Client: The target is a DUF982 domain-containing protein from the Rhizobium/Agrobacterium group: MQTVGIVDWHRSEDFVPVVLVVSGDEEHRLVRSLSDVADALMVAWPTDDGEEYIAAVKACVDAIQGNIPAKVARAAFIRAAEEAGIPVIEVVH

The starting nanobody is: QVQLVESGGGLVQAGGSLRLSCAASGLAFYFNTMAWFRRAPGKEREFVAAIKLREGSTYYADSVKGRFTISRDHAKNTVSLQMNSLRPEDTAVYYCAADHIFRRRTTFRESDFDYWGQGTRVTVSA

Structure prediction before any mutation:
């Protein structure tokens, strides 16, 4: 059952953050979880019908449902951002 | 997991009305499009109506425009199809469909939708 806690999704300690450069505001958006990925892809994505965008949405859903690791969805998300022309900065530790 | 459940089908005389409903659960609040398709006996499934949930825009097949209205519940991921002035050719199984993909185009294909209900039968007698 979907709840507010599932919107936070496995707030996995192992999710390596990703920073998007938002050209409209010239600000950085920190993506720290599958819920942040879902919000970016399915609520306010700037493009549509891109091959990588579609793949990222499907991977995000699969990861939320526990069918694939979150890191796979993260990689697909990065490719979708690149396809959309959104600069991506990976946070390295 | 996502589930779509249709209701409201039945038997009605030509000229009558029916209202179909589709309740969505699971990751439904991330849906960008919900739609109705129908399959008449011996025919391929065809588009009936769609609503883009982000902006509320609605779209209709020419065969139903002016007679059918798709709408959504403000508080829920539930859509309805109000069918007025029904004709025998509207006889079909009606399916609710949904998808997470944001698309700007205004054409809706069966292959665009990943989630489908079981269908509800509508029979319009002469």
């Amino acid at each position: 059952m979907q709840t507010v806690g599932i919107v936070d999704w496995h707030r996995s300690e192992d999710f390596v953050p990703v920073v998007l450069v938002v050209s409209g505001d010239e600000e950085h958006r920190l993506v720290r979880s599958l819920s942040d990925v879902a919000d970016a892809l399915m609520v306010a994505w700037p493009t549509d019908d891109g091959e990588e965008y579609i793949a990222a949405v499907k991977a995000c859903v699969d990861a939320i449902q526990g069918n694939i690791p979150a890191k796979v969805a993260r990689a697909a998300f990065i490719r979708a951002a690149e396809e959309a022309g959104i600069p991506v900065i990976e946070v390295v530790h | 997991q996502v589930q779509l459940v249709e209701s409201g089908g039945g038997l009605v005389q030509a000229g009558g009305s029916l209202r179909l409903s589709c309740a969505a659960s699971g990751l439904a609040f991330y849906f960008n499009t919900m739609a109705w398709f129908r399959r008449a006996p011996g025919k391929e499934r065809e588009f009936v109506a769609a609503i883009k949930l982000r902006e509320g825009s609605t779209y209709y097949a020419d065969s139903v425009k002016g007679r059918f209205t798709i709408s959504r519940d403000h508080a829920k991921n539930t859509v309805s199809l109000q069918m007025n002035s029904l004709r025998p050719e509207d006889t079909a199984v009606y399916y609710c469909a949904a998808d997470h993909i944001f698309r700007r185009r205004t054409t809706f294909r069966e292959s665009d939708f990943d989630y489908w209900g079981q269908g509800t039968r509508v029979t319009v007698s002469a």

Consultant: Every structure and outcome here is a computed prediction, not a laboratory measurement.

Client: The first round is R54L, numbering sequentially along each chain. The binder's R54, in CDR2, lies against target V43 and hydrogen-bonds to the backbone of M42 and V43. Does the change reduce affinity?

Consultant: Yes, predicted affinity falls sharply, and the variant has no reliable placement on the target. Leucine cannot donate side-chain hydrogen bonds, which may be the problem. The starting design remains the template, the best so far, on which each change is made.

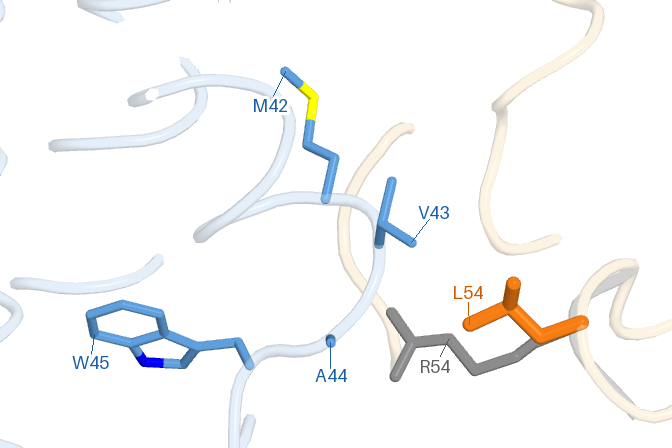
R54L overlaid on the template's pose near target M42 and V43, with the old side chain gray, the new one orange and target residues blue. Throughout, dashed lines are the polar contacts of just the one model drawn; the discussion ignores those that don't recur across predictions.

Client: Next come L53P and H100F. The binder's L53 has no consistent target contact, while H100, in CDR3, rests on target M42 and V61. Where does this variant land relative to the template?

Consultant: Far below it in the predictions, with its binding position uncertain. Proline could distort CDR2, or phenylalanine could fit poorly where histidine sits, but the pair cannot separate these possibilities.

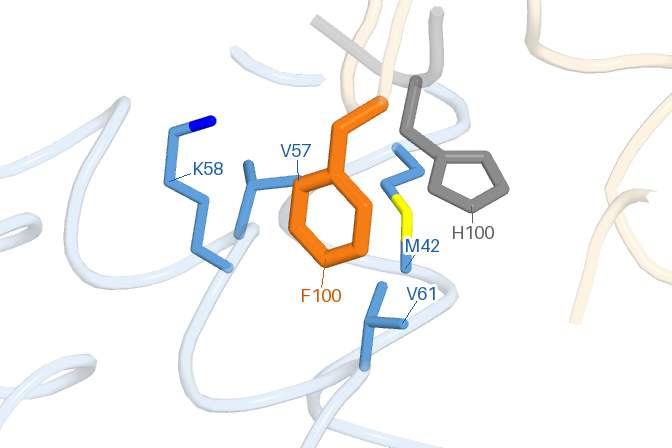
H100F overlaid on the template's pose near target M42, V57, K58 and V61.

Client: The binder's Y30, in CDR1, touches target W9, A38, M42 and V43 and hydrogen-bonds to D39. Does Y30I help or hurt?

Consultant: It is predicted to hurt badly, and no dependable complex emerges. Isoleucine is hydrophobic but lacks the broad ring and the hydroxyl, so it probably cannot cover this helical patch or satisfy D39.

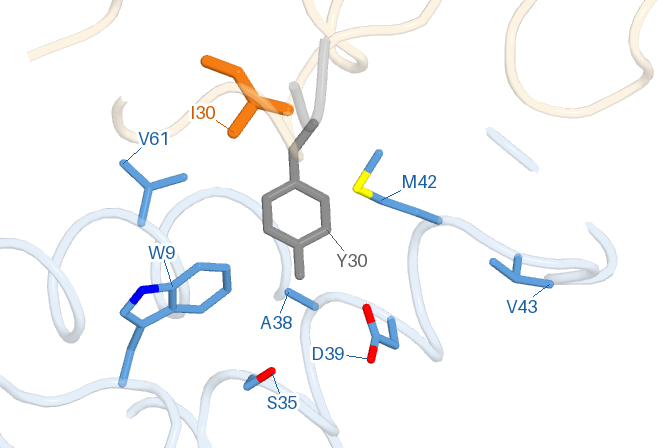
Y30I beside target W9, A38, D39, M42 and V43.

Client: The binder's F29, in CDR1, has no stable contact, and R54 bonds to the target backbone at M42 and V43. True or false: F29G with R54I would boost affinity.

Consultant: False; modelled affinity drops steeply, and the docking is unresolved. Losing arginine is a plausible cause, though glycine might also loosen CDR1.

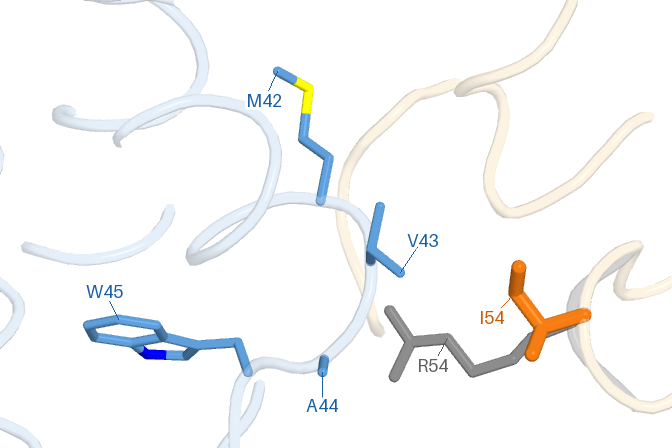
R54I overlaid on the template's pose near target M42, V43, A44 and W45.

Client: The binder's R103, in CDR3, lies against target D49 and forms a salt bridge with it. Does R103I reduce affinity?

Consultant: Yes, expected affinity decreases greatly, leaving no trustworthy contacts to inspect. Perhaps the short, branched isoleucine gives up the salt bridge without reaching anything in return.

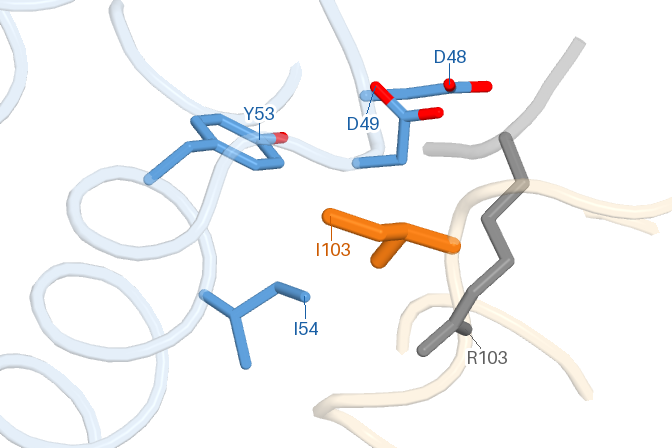
R103I beside target D48, D49, Y53 and I54.

Client: Back to the binder's Y30, with its ring on the hydrophobic patch and its bond to target D39. Where does Y30R land relative to the template?

Consultant: Far below it, with no convincing predicted arrangement. Arginine could in principle pair with D39, but a flexible, charged chain seems a poor substitute for the ring. The template is still the starting design.

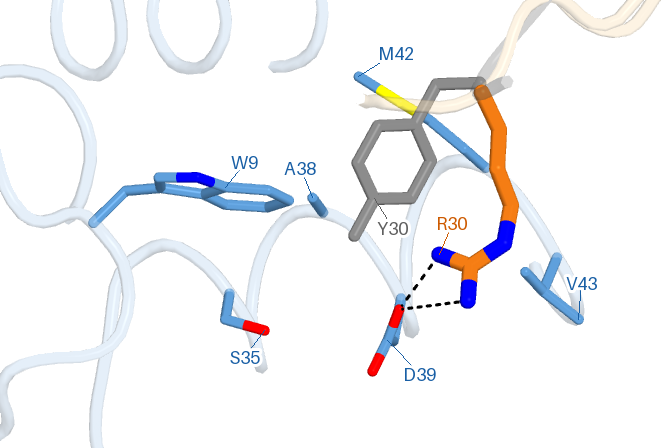
Y30R beside target W9, A38, D39, M42 and V43.

Client: In CDR3, the binder's F102 leans on target D48, and its backbone hydrogen-bonds to target Y53. Does F102K help or hurt?

Consultant: It helps predicted binding, so K102 enters the template. The backbone bond to Y53 stays, while the packing against D48 goes, as does binder R54's bond to the V43 backbone. Lysine may suit the acidic surroundings of D48 and D49 better than phenylalanine, but no new salt bridge appears, so the contacts alone don't explain the gain.

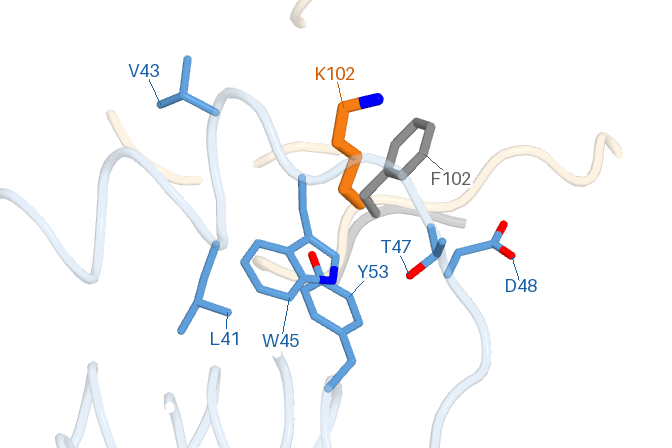
F102K beside target V43, W45, D48 and Y53.

Client: The binder's F29 still lacks a regular partner, and K102 bonds through its backbone to target Y53. True or false: F29E with K102P would boost affinity.

Consultant: False; computed affinity goes far down, and the binder finds no settled position. Proline has no backbone NH and restricts loop shape, which could disrupt the Y53 bond. Glutamate might also be unwelcome against an acidic target.

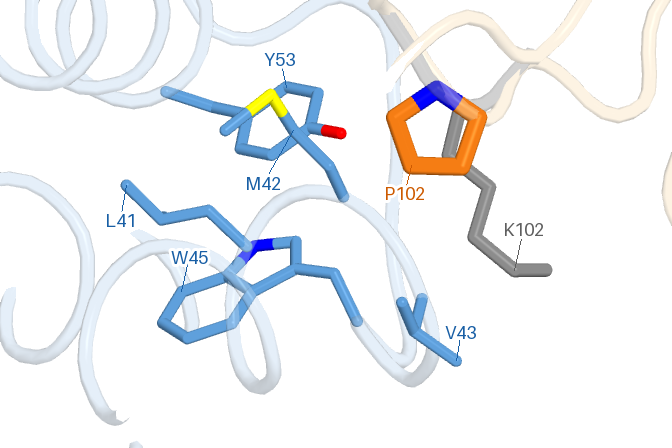
K102P overlaid on the template's pose near target V43, W45 and Y53.

Client: In this template, the binder's R54 rests against target V43. Does R54I alone reduce affinity?

Consultant: Yes, predicted affinity falls heavily, without a credible binding geometry. Isoleucine is therefore damaging even without F29G. Together with R54L, this suggests that hydrophobic contact cannot replace arginine's reach and polar, charged tip.

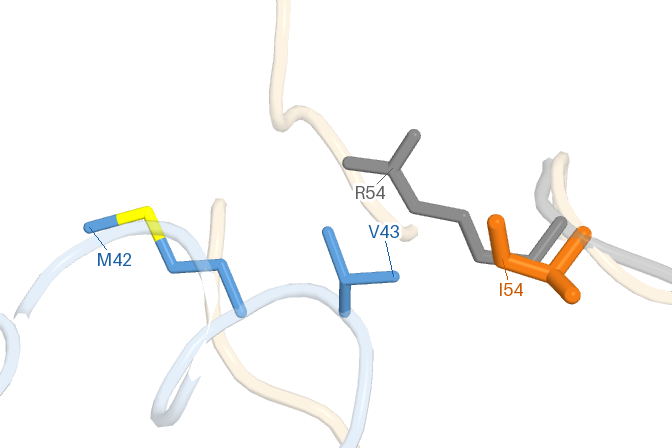
R54I beside target M42 and V43.

Client: The binder's N32, in CDR1, hydrogen-bonds to the backbone of target M42. Where does N32L land relative to the template?

Consultant: Far below it, and the predicted complex is too uncertain to read. Leucine is about the same size but cannot make that bond, so it may leave a target backbone group without a partner.

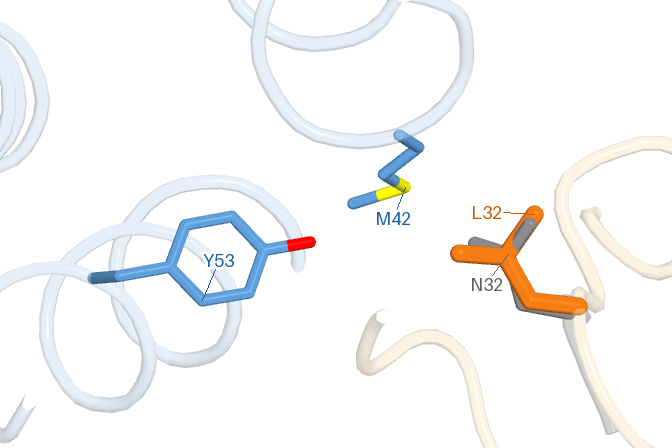
N32L beside target M42 and Y53.

Client: Now N32S with H100N. The binder's N32 bonds to target M42, and H100 touches M42 and V61. Does the pair help or hurt?

Consultant: It hurts modelled binding severely, with no clear docking. Both replacements are polar but smaller, so serine may fall short of the backbone and asparagine may cover less hydrophobic surface. Either or both could be responsible.

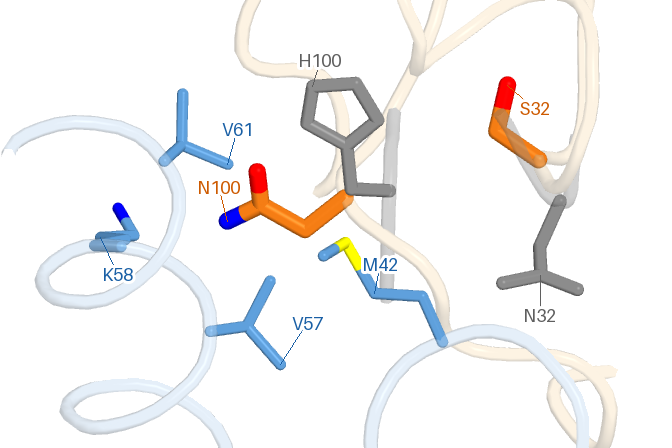
H100N and N32S overlaid on the template's pose near target M42, V57 and V61.

Client: The binder's Y30 currently contacts target A38, D39, M42 and V43, with a hydrogen bond to D39. True or false: Y30H would boost affinity.

Consultant: False; predicted affinity goes down a long way. Histidine keeps the D39 bond and touches M42 and V43, but no longer packs against A38 or D39. Nearby, binder F29 gains target I64, and binder L27 loses V61. The hydrogen bond is apparently not enough, and all three replacements point to a need for tyrosine's larger ring.

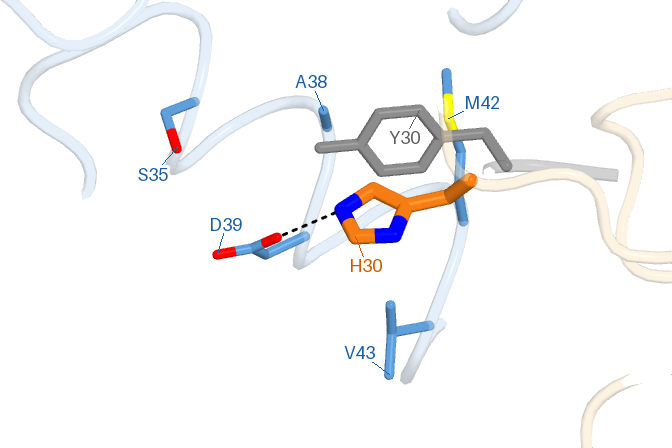
Y30H beside target A38, D39, M42 and V43.

Client: The binder's N32 bonds to the target's M42 backbone, and K102's backbone bonds to target Y53. Does N32Q with K102R reduce affinity?

Consultant: Yes, expected affinity decreases, though less drastically. Both bonds survive, Q32 adds packing against M42, and R102 lies against Y53 and bonds to the W45 backbone. Those extra contacts don't explain the loss, although the larger side chains might introduce strain. The template keeps N32 and K102.

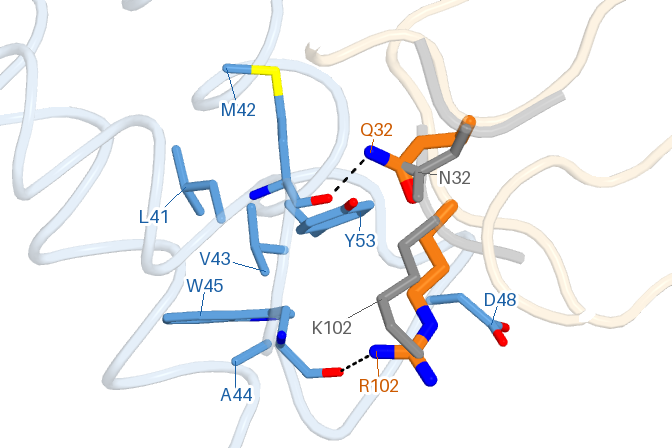
K102R and N32Q beside target M42, W45 and Y53.

Client: The binder's D114, in CDR3, forms a salt bridge with target K58. Where does D114R land relative to the template?

Consultant: Above it in the predictions, so R114 joins K102 in the template. Arginine touches target V61, forms a salt bridge with D62 and hydrogen-bonds to Q65, while binder L27 loses V61. Reaching farther along this helix probably outweighs giving up the K58 pairing.

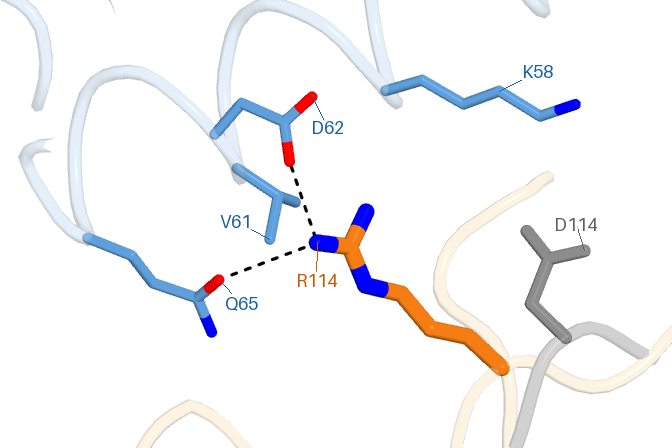
D114R beside target K58, V61, D62 and Q65.

Client: This round combines R103W and R114M. The binder's R103 now simply rests on target D49, while R114 engages V61, D62 and Q65. Does the combination help or hurt?

Consultant: It helps computed binding, and both changes enter the template. W103 lies against target I54, and M114 against K58. Binder H100 gains target V57, and K102 gains packing on W45 and a bond to the V43 backbone. Binder L27, K102 and R104 lose their packing against target I64, Y53 and D48, respectively.

Large nonpolar side chains may suit I54 and the hydrocarbon stem of K58, with tryptophan perhaps reaching where isoleucine cannot. Neither change can take the credit alone.

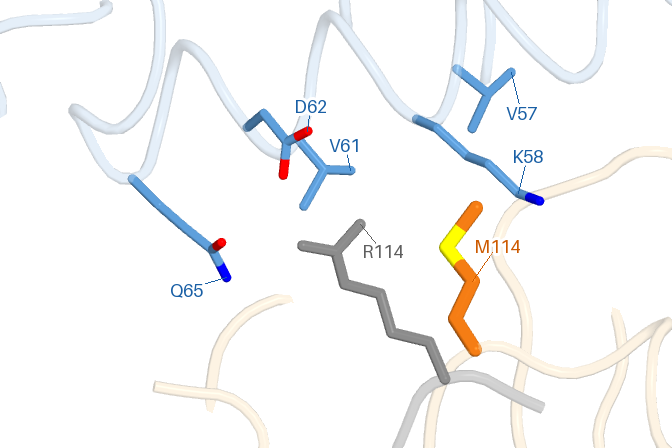
R114M beside target K58, V61, D62 and Q65.

Client: In CDR3, the binder's I101 sits on target Y53, I54 and V57, and R105 holds D49 through a salt bridge and a backbone hydrogen bond. True or false: I101M with R105N would boost affinity.

Consultant: False; predicted affinity drops sharply, so the template stays. M101 touches I54, V57 and K58 but leaves Y53, and N105 has no lasting contact. Binder K102 loses its backbone bond with target D48, and R104 loses its bonds to T47 and D49. CDR3 seems to lose its grip on the acidic loop, though either change could cause that.

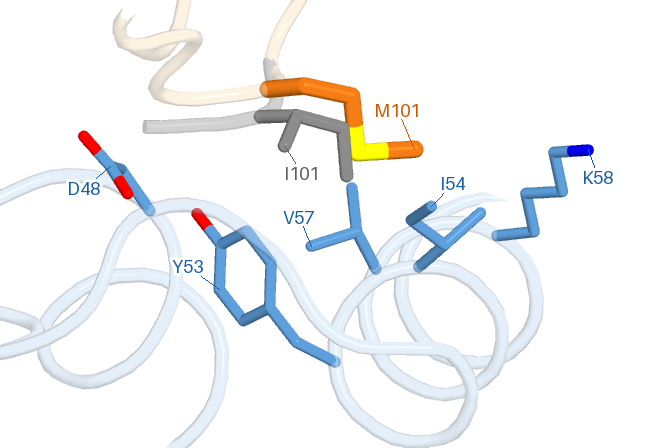
I101M beside target Y53, I54, V57 and K58.

Client: Which design is best overall?

Consultant: The one carrying F102K, R103W and D114M, the last by way of arginine. It is predicted to bind far better than the start, with a confidently modelled interface: QVQLVESGGGLVQAGGSLRLSCAASGLAFYFNTMAWFRRAPGKEREFVAAIKLREGSTYYADSVKGRFTISRDHAKNTVSLQMNSLRPEDTAVYYCAADHIKWRRTTFRESDFMYWGQGTRVTVSA

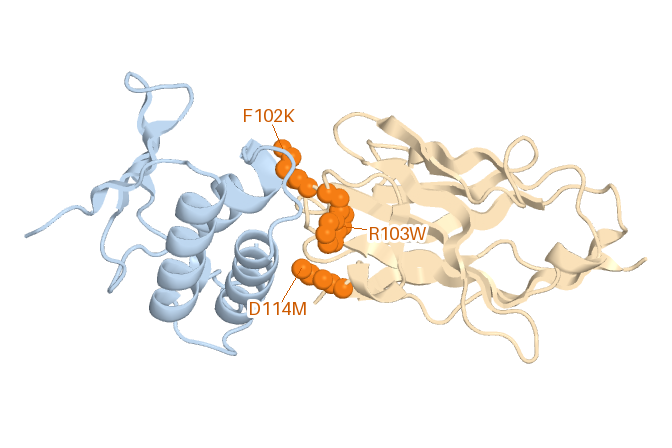
The final complex, with the target pale blue, the binder pale orange and side chains that differ from the start as orange spheres.

Client: What does this target want from a binder?

Consultant: Around the target helix bearing M42 and V43, the predictions favor packing combined with hydrogen bonds. That means tyrosine at binder position 30 to cover the hydrophobic patch and reach D39, with asparagine at 32 and arginine at 54 to bond to the M42 backbone.

Along the target helix from Y53 to V61, they favor close packing by binder H100 and I101, plus the large nonpolar pair W103 and M114. Near the acidic loop, they favor lysine at 102 and keeping R104 and R105, which together bond to the target backbone and pair with D49.

They disfavor aliphatic replacements at binder positions 30, 32 and 54, histidine or arginine at 30, and isoleucine at 103. Prolines at 53 or 102, and replacements of H100, I101 or R105, also look risky, though that evidence comes only from paired changes.